Target, a KTSC domain-containing protein from Photobacterium: MINWITVESNSIRKVGYNETKNELYVDMGQRQPYCVFSEVSKYAFYHFASAESIEDHFNSHIKPVYSQVIV

Starting antibody Fv: VH: QVQLQQSGPRLVRPSQTLSLTCAISGDSVTSSRIAWSWIRQSPSRGLEWLGRTLYISKWLNDYAVSVKSRITVNPDTSRNQFTLQLNSVTPEDTALYYCAREVLIEYSFIPDYWGQGTLVTVSS VL: QSALTQPASVSGSPGQSITISCTGTSSDAWYMDTATWYQQHPDKAPKVLLYYVSERASGVSSRFSGSKSGNTASLTISGLQAEDQADYHCSSEPGNDNPVFGGGTKLTVL

Co-folded model of the target and the binder:
């Protein structure tokens, strides 16, 4: 079960979290698969989804910090 | 200045629902990076976090495993308050109940403002 | 059984330093990374002293300090004063787990 939140961003449409698997989902928009990150806490998801700039937070606090799961 | 004012009955019979209300002044129940929680305290179990609600474009909830099947924390944006409902209470639920404001700081919530406390007794 | 272990009581004389320990049930180093300490006087709600092991809450005296070694967090009160007589609680919010508390420690100032 994934909690999806629609966000205001130029490149990211929505952010999702699977609490059972500790996985963060990032919907990058048209024709792109979701980016999925492992070992992400629900608090990191709350910070990200409530960030003033979703893009800045993604590029500084998510992408460089967490391992991306290969689909 | 943030203040949390609790209200609700102090005596509840076994098997009934415990309901408490926390009214917020000096802040909004929908404030960013803020969660609204219930914590109880008893001589036998000490402090026990029960659950929280928080708003990020929609309402999200976290509930303690021990009460997850019986608890609901409900926000009320029109009255700027939130409530605790705990179903099917037993004498084990007798405790001093606090509401709290929690601030999201990195990887945890920090309860920086607490209500005055409500001692609820569950007894025949 | 509390998820975090604290001594039931500690005591000290005015002007001395005392330390209260709080040990998690998991030996993982990260388990106590969110250690939070509370002071509670009789008939009052708890008040946050420290969060994230060592960060002081606003308005808290520098006499209160915190540290962590492995899965044990410690609260140190230096220059002990009579008003420090209270109950002290620790908590942690490990990973996606909900907040858990220790059983509390009663501090007596002699």
């Amino acid at each position: 079960m994934i909690n999806w939140i629609t966000v205001e961003s130029n490149s990211i449409r929505k952010v999702g979290y699977n609490e059972t698997k500790n996985e963060l989902y990032v919907d990058m928009g048209q024709r792109q698969p979701y980016c999925v990150f492992s070992e992400v806490s629900k608090y990191a998801f709350y910070h990200f989804a409530s960030a003033e700039s979703i893009e800045d937070h993604f590029n500084s606090h998510i992408k460089p910090v967490y391992s991306q799961v290969i689909v | 200045q943030v203040q949390l004012q609790q209200s609700g009955p102090r005596l509840v019979r076994p098997s009934q629902t415990l309901s408490l209300t926390c009214a917020i002044s000096g802040d909004s129940v929908t404030s960013s990076r803020i969660a609204w929680s219930w914590i109880r305290q008893s001589p036998s179990r000490g402090l026990e976090w029960l659950g929280r609600t928080l708003y990020i474009s929609k309402w999200l909830n976290d509930y303690a495993v021990s009460v997850k099947s019986r608890i609901t924390v409900n926000p009320d944006t029109s009255r700027n308050q939130f409530t605790l409902q705990l179903n099917s209470v037993t004498p084990e639920d007798t405790a001093l109940y606090y509401c709290a404001r929690e601030v999201l700081i990195e990887y945890s919530f920090i309860p920086d403002y607490w209500g005055q406390g409500t001692l609820v007794t569950v007894s025949s | 059984q509390s998820a975090l272990t604290q001594p039931a009581s500690v005591s000290g004389s005015p002007g001395q330093s005392i330390t209260i320990s709080c040990t998690g049930t998991s030996s993982d180093a990260w388990y106590m990374d969110t250690a939070t300490w509370y002071q509670q006087h009789p008939d009052k709600a708890p008040k946050v002293l420290l969060y994230y092991v060592s960060e002081r809450a606003s308005g808290v005296s520098s006499r209160f300090s915190g540290s962590k070694s492995g899965n044990t967090a410690s609260l140190t009160i230096s220059g002990l004063q009579a008003e420090d007589q209270a109950d002290y609680h620790c908590s942690s919010e490990p990973g996606n787990d909900n907040p858990v508390f220790g059983g509390g420690t009663k501090l007596t100032v002699l």

The site centred on the target's helical stretch from Lys42 to Ser50, flanked by strand residues including Ile5, Tyr17 and Asn22. Antibody residues carry the prefix H: (heavy) or L: (light) and are numbered sequentially along each chain; target residues have no prefix. All structures and binding changes here are computational predictions, not experimental observations.

## Variant 1

H:Leu104→Thr was paired with L:Asn96→Tyr. The CDR-H3 leucine had rested against Tyr43, Tyr46 and His47, while the CDR-L3 asparagine had hydrogen-bonded to Tyr17, Asn22 and Lys42. The pair was predicted to weaken binding and was dropped. No reliable pose emerged, so either reduced hydrophobic contact or disrupted hydrogen bonds could have been responsible.

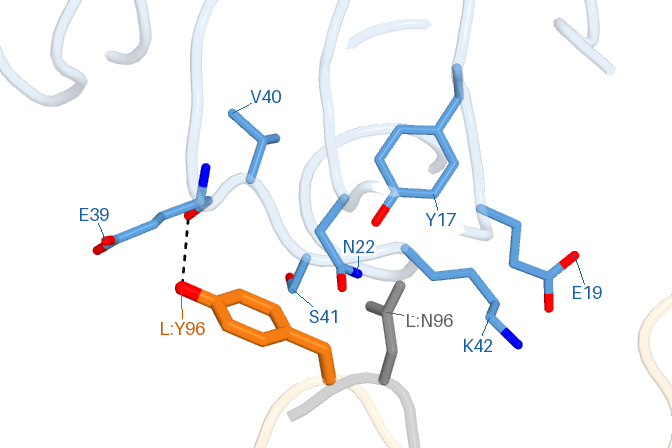
L:Asn96→Tyr near Tyr17, Asn22 and Lys42, with the old side chain gray, the new one orange and target residues blue. Each close-up shows one of several predicted models, with close polar atoms joined by dashes; a bond that most other predictions lack is treated as absent in the text.

## Variant 2

H:Ser57→Asp changed a CDR-H2 residue that grazed Ile5 and Thr6, and L:Asn96→Leu replaced the same hydrogen-bonding asparagine. This variant came out behind the starting design in the prediction. Its placement was uncertain. Neither replacement at L:96 kept the amide, a plausible shared cost, but neither was tried alone.

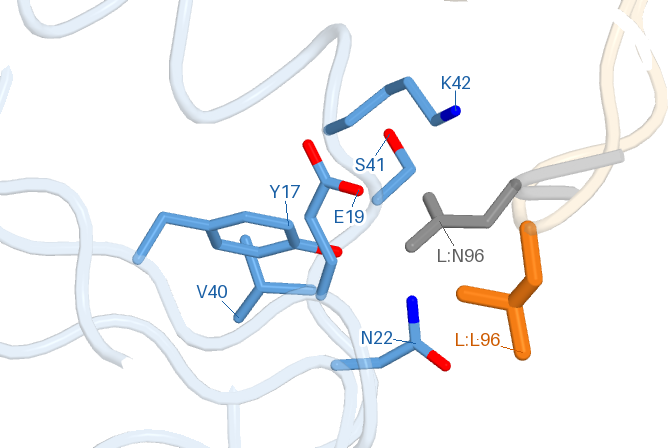
L:Asn96→Leu beside Tyr17, Asn22, Ser41 and Lys42.

## Variant 3

H:Ile56→Val shortened a CDR-H2 side chain nestled among Ile5, Tyr46, Ala49 and Ser50. The mutation was expected to reduce affinity and was not kept. The new contacts could not be assigned, but valine, one carbon smaller, probably filled this largely nonpolar patch less well.

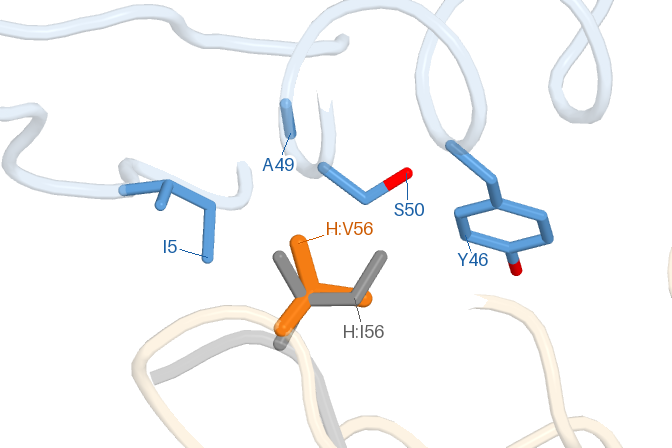
H:Ile56→Val among Ile5, Tyr46, Ala49 and Ser50.

## Variant 4

In CDR-H3, H:Ser108→Leu came with H:Phe109→Leu. The serine had brushed Tyr43, and the phenylalanine had lain against Tyr43 and Tyr46. Predicted binding was about the same, so the starting design stayed. H:Leu108 still only brushed Tyr43, while H:Leu109 kept Tyr43 but lost Tyr46. In this pairing, an aromatic ring at H:109 seemed dispensable.

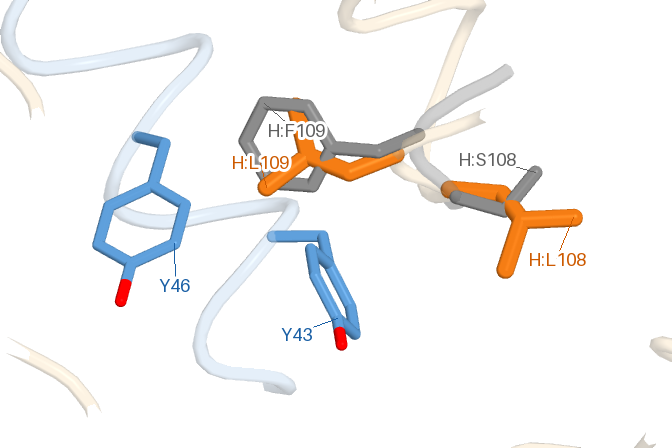
H:Ser108→Leu and H:Phe109→Leu with Tyr43 and Tyr46.

## Variant 5

H:Ile56→Asp put a carboxylate where isoleucine had met Ile5, Tyr46, Ala49 and Ser50. The variant was predicted to bind far worse. It had no dependable pose, but burying a charge among nonpolar groups costs favorable contact with water, which may explain why aspartate fared worse than valine.

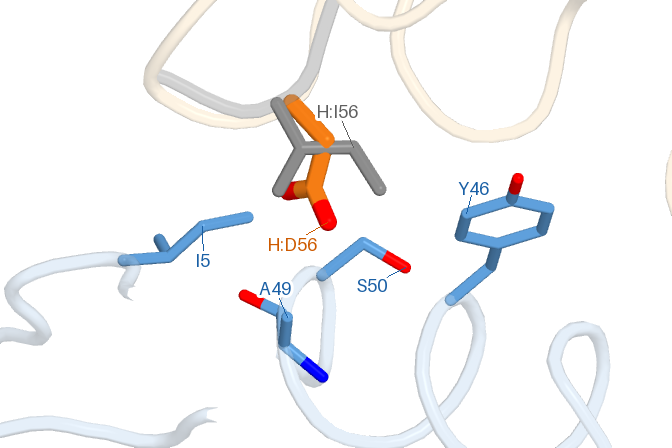
H:Ile56→Asp laid onto the earlier design's pose, with Ile5, Tyr46, Ala49 and Ser50.

## Variant 6

L:Asn98→Asp altered a CDR-L3 residue in marginal contact with Lys42. Expected affinity was essentially unchanged, and the mutation was not carried forward. The aspartate made no lasting target contact, so the nearby lysine apparently offered it no useful salt bridge.

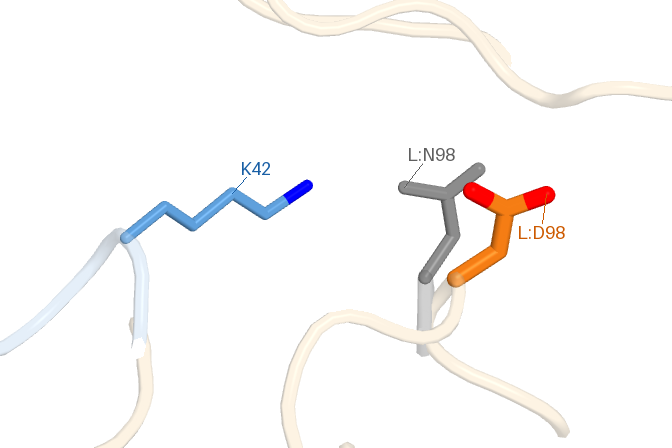
L:Asn98→Asp near Lys42.

## Variant 7

H:Leu60→Phe enlarged a CDR-H2 residue that had leaned on Tyr46. It was predicted to strengthen binding, and this variant became the best design so far. The ring kept Tyr46 and also reached Asn3, Ile5 and Phe45. Elsewhere, H:Asp62 settled against Tyr46 and H:Leu104 lost its packing with Tyr43. The broad aromatic face probably helped by spanning the helix and neighboring strand.

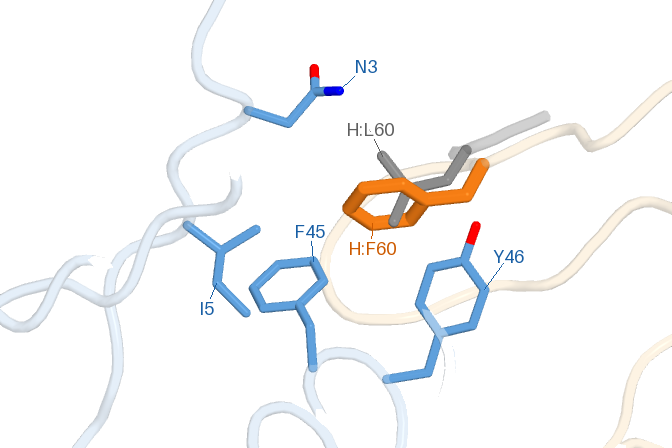
H:Leu60→Phe with Asn3, Ile5, Phe45 and Tyr46.

## Variant 8

H:Glu106→Phe replaced a CDR-H3 glutamate that, in the new best design, only skimmed Tyr43 and His47. The two designs came out level in the prediction, and glutamate stayed. Phenylalanine made the same faint contacts, suggesting that this side chain lay too far out for its chemistry to matter much.

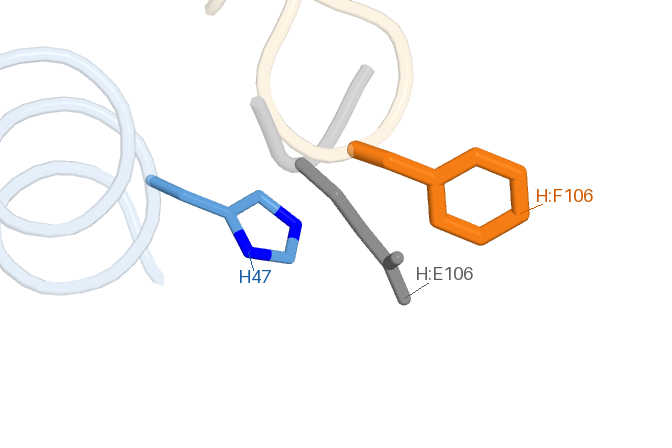
H:Glu106→Phe near His47.

## Variant 9

H:Phe109→Trp enlarged the ring that sat against Tyr43 and Tyr46. This was expected to reduce affinity. Tryptophan kept Tyr46 but lost Tyr43, and H:Arg33 lost hydrogen bonds to Ser50 and the His47 backbone. Since the smaller leucine had been tolerated in variant 4, the extra bulk may have displaced neighboring contacts.

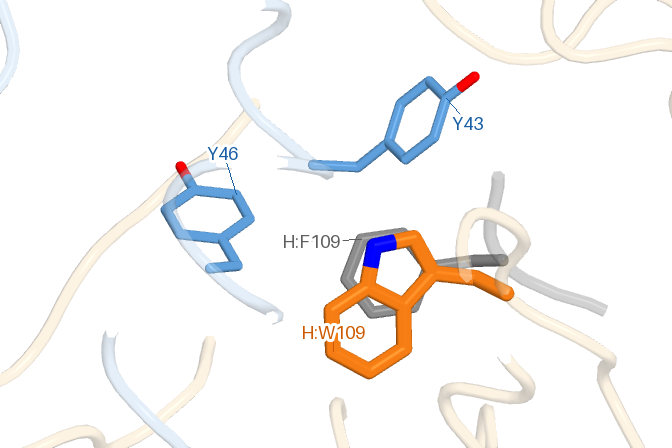
H:Phe109→Trp beside Tyr43 and Tyr46.

## Variant 10

H:Arg33→Leu was combined with H:Phe60→Arg. The CDR-H1 arginine had hydrogen-bonded to His47 and Ser50, and the phenylalanine had covered Asn3, Ile5, Phe45 and Tyr46. The combination came out far behind in the prediction, with no trustworthy pose. Removing hydrogen bonds and bringing charge to a mostly hydrophobic patch could both have contributed.

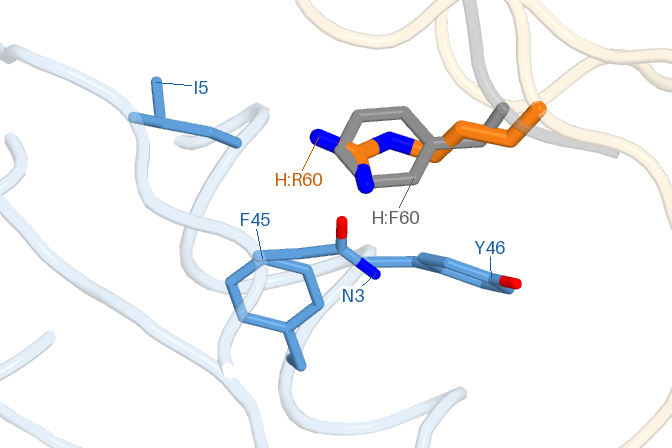
H:Phe60→Arg with Asn3, Ile5, Phe45 and Tyr46.

## Variant 11

H:Leu54→Asp changed another CDR-H2 residue lying against Tyr46. Binding was predicted to weaken sharply. The resulting geometry was unclear, but as at H:56, a short charged side chain was probably a poor substitute for hydrophobic cover around Tyr46.

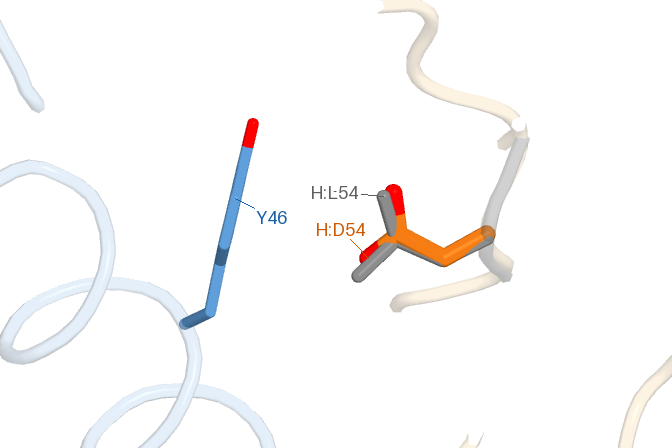
H:Leu54→Asp laid onto the earlier design's pose, beside Tyr46.

## Variant 12

L:Glu93→Gln neutralized a CDR-L3 residue that both touched and hydrogen-bonded to Tyr43. Predicted to bind better, the variant became the best design so far, with H:Phe60 retained. Glutamine stayed against Tyr43 without the hydrogen bond. The like charges of H:Arg52 and Lys42 were no longer close, and L:Asn96 lost its packing with Lys42. Less repulsion, or easier burial of a neutral amide, may have outweighed the lost contacts.

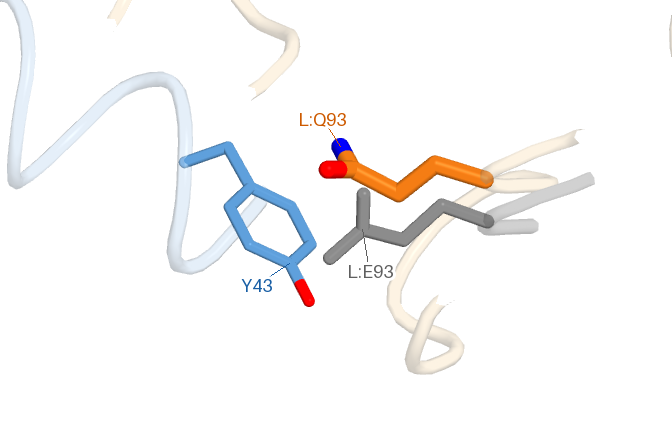
L:Glu93→Gln beside Tyr43.

## Variant 13

H:Leu104→Ile was tried with L:Asn98→Asp. The leucine had contacted Tyr46 and His47, while the asparagine had lightly touched Lys42 and Tyr43. Together they were expected to reduce affinity, and neither was kept. Isoleucine held no stable target contact, aspartate only grazed Tyr43, and the hydrogen bonds of H:Arg33 shifted. Because L:Asn98→Asp alone had been neutral in an earlier design, isoleucine's branching near the backbone was the likelier cause.

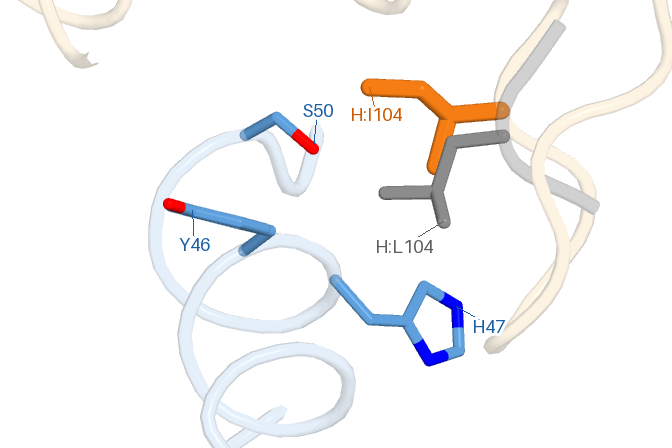
H:Leu104→Ile with Tyr46, His47 and Ser50.

## Variant 14

H:Tyr107→Trp exchanged a CDR-H3 ring that lay across Tyr43, Ala44 and His47. The prediction put this variant behind the best design so far. Tryptophan retained only Tyr43, suggesting that its larger ring fitted poorly against the helix.

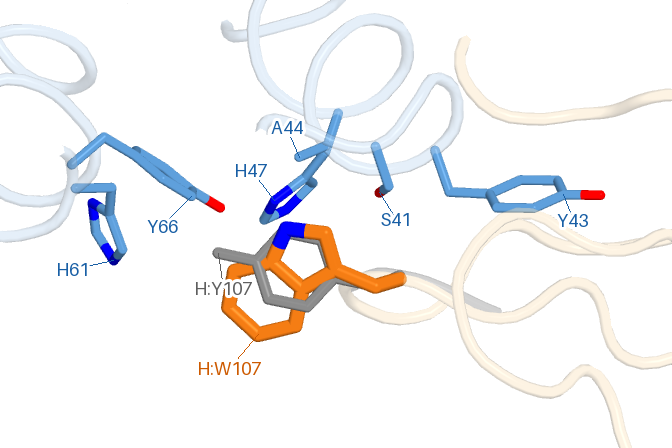
H:Tyr107→Trp near Tyr43, Ala44, His47, His61 and Tyr66.

## Variant 15

H:Tyr107→Asp replaced the same tyrosine on Tyr43, Ala44 and His47, while L:Trp30→Lys changed a CDR-L1 residue with no persistent target contact. The pair was expected to enhance affinity, and both mutations were carried forward. Aspartate kept Tyr43 and Ala44 and hydrogen-bonded to His47. The H:Glu106 backbone also bonded to His47, while H:Arg33 lost its bond to that residue's backbone. A compact polar partner may have suited His47, but L:Lys30, though still without steady contact, could have contributed.

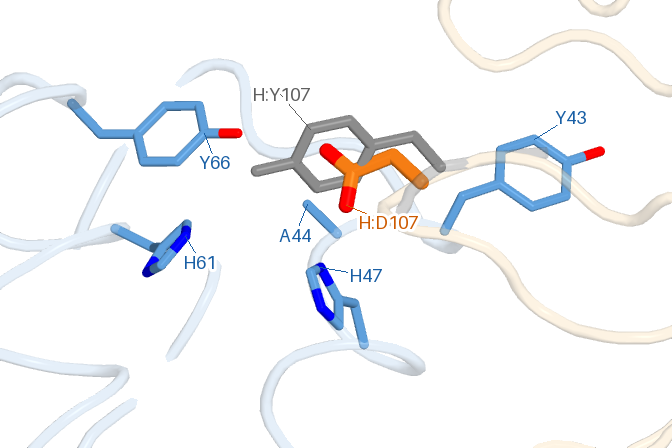
H:Tyr107→Asp near Tyr43, Ala44, His47, His61 and Tyr66.

## Variant 16

H:Arg33→Ser accompanied H:Glu106→Gln. By then the arginine lay against Ser50 and hydrogen-bonded to its backbone, while the glutamate's own backbone bonded to His47. The variant was predicted to bind far worse. Serine scarcely reached Ser50, whereas glutamine preserved the backbone bond. Since H:106 had also tolerated phenylalanine, losing arginine's reach was the more plausible cause, though it was not tested alone.

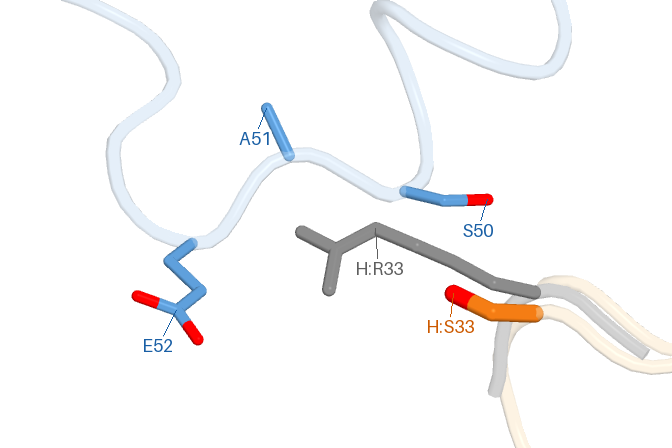
H:Arg33→Ser near Ser50, Ala51 and Glu52.

## Variant 17

H:Phe60→Leu restored the starting residue where the ring had contacted Asn3, Ile5, Phe45 and Tyr46. The reversal was predicted to weaken binding, so phenylalanine stayed. Leucine reached only Tyr46, and H:Lys58 lost contact with Ile5, although H:Ile56 gained it. This supported the idea that the ring helped by bridging strand and helix.

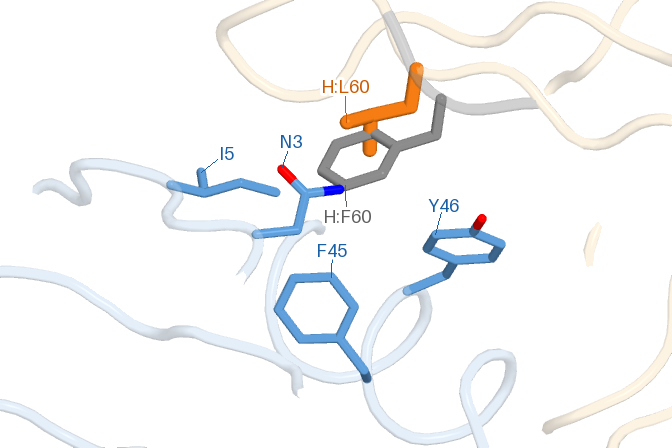
H:Phe60→Leu with Asn3, Ile5, Phe45 and Tyr46.

## The resulting design

Variant 15 was the best overall, carrying H:Leu60→Phe, H:Tyr107→Asp, L:Trp30→Lys and L:Glu93→Gln. It was predicted to bind far better than the starting design, with a confidently modelled interface.

Its sequence: VH: QVQLQQSGPRLVRPSQTLSLTCAISGDSVTSSRIAWSWIRQSPSRGLEWLGRTLYISKWFNDYAVSVKSRITVNPDTSRNQFTLQLNSVTPEDTALYYCAREVLIEDSFIPDYWGQGTLVTVSS VL: QSALTQPASVSGSPGQSITISCTGTSSDAKYMDTATWYQQHPDKAPKVLLYYVSERASGVSSRFSGSKSGNTASLTISGLQAEDQADYHCSSQPGNDNPVFGGGTKLTVL

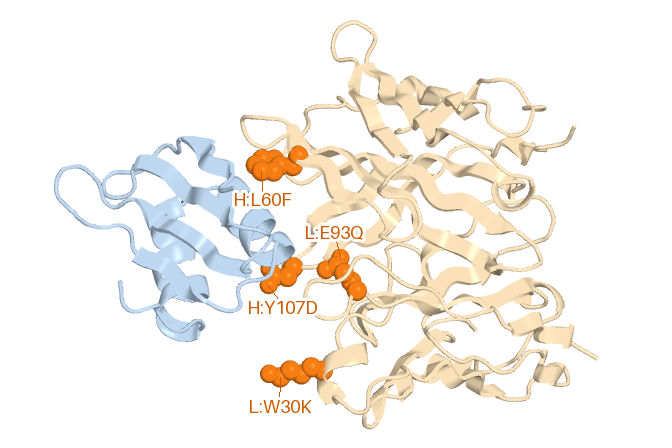
The whole final complex, with the target pale blue, the binder pale orange and side chains that differ from the start as orange spheres.

## What this target wants

The predictions favored hydrophobic cover around Tyr46: leucine at H:54 and H:104, isoleucine at H:56, and phenylalanine at H:60 extending to Ile5 and Phe45. Beside Tyr43, they favored neutral glutamine over glutamate at L:93, and a medium-sized hydrophobic residue at H:109.

Other polar preferences rested on paired mutations and were less certain: a long arginine at H:33 reaching Ser50, a compact aspartate at H:107 bonding to His47, and asparagine at L:96 near Ser41. Changes at H:106, H:108 and L:98 appeared to offer little.

The clearest things to avoid for predicted affinity were aspartate at H:54 or H:56, smaller side chains at H:56 or H:60, and tryptophan at H:107 or H:109.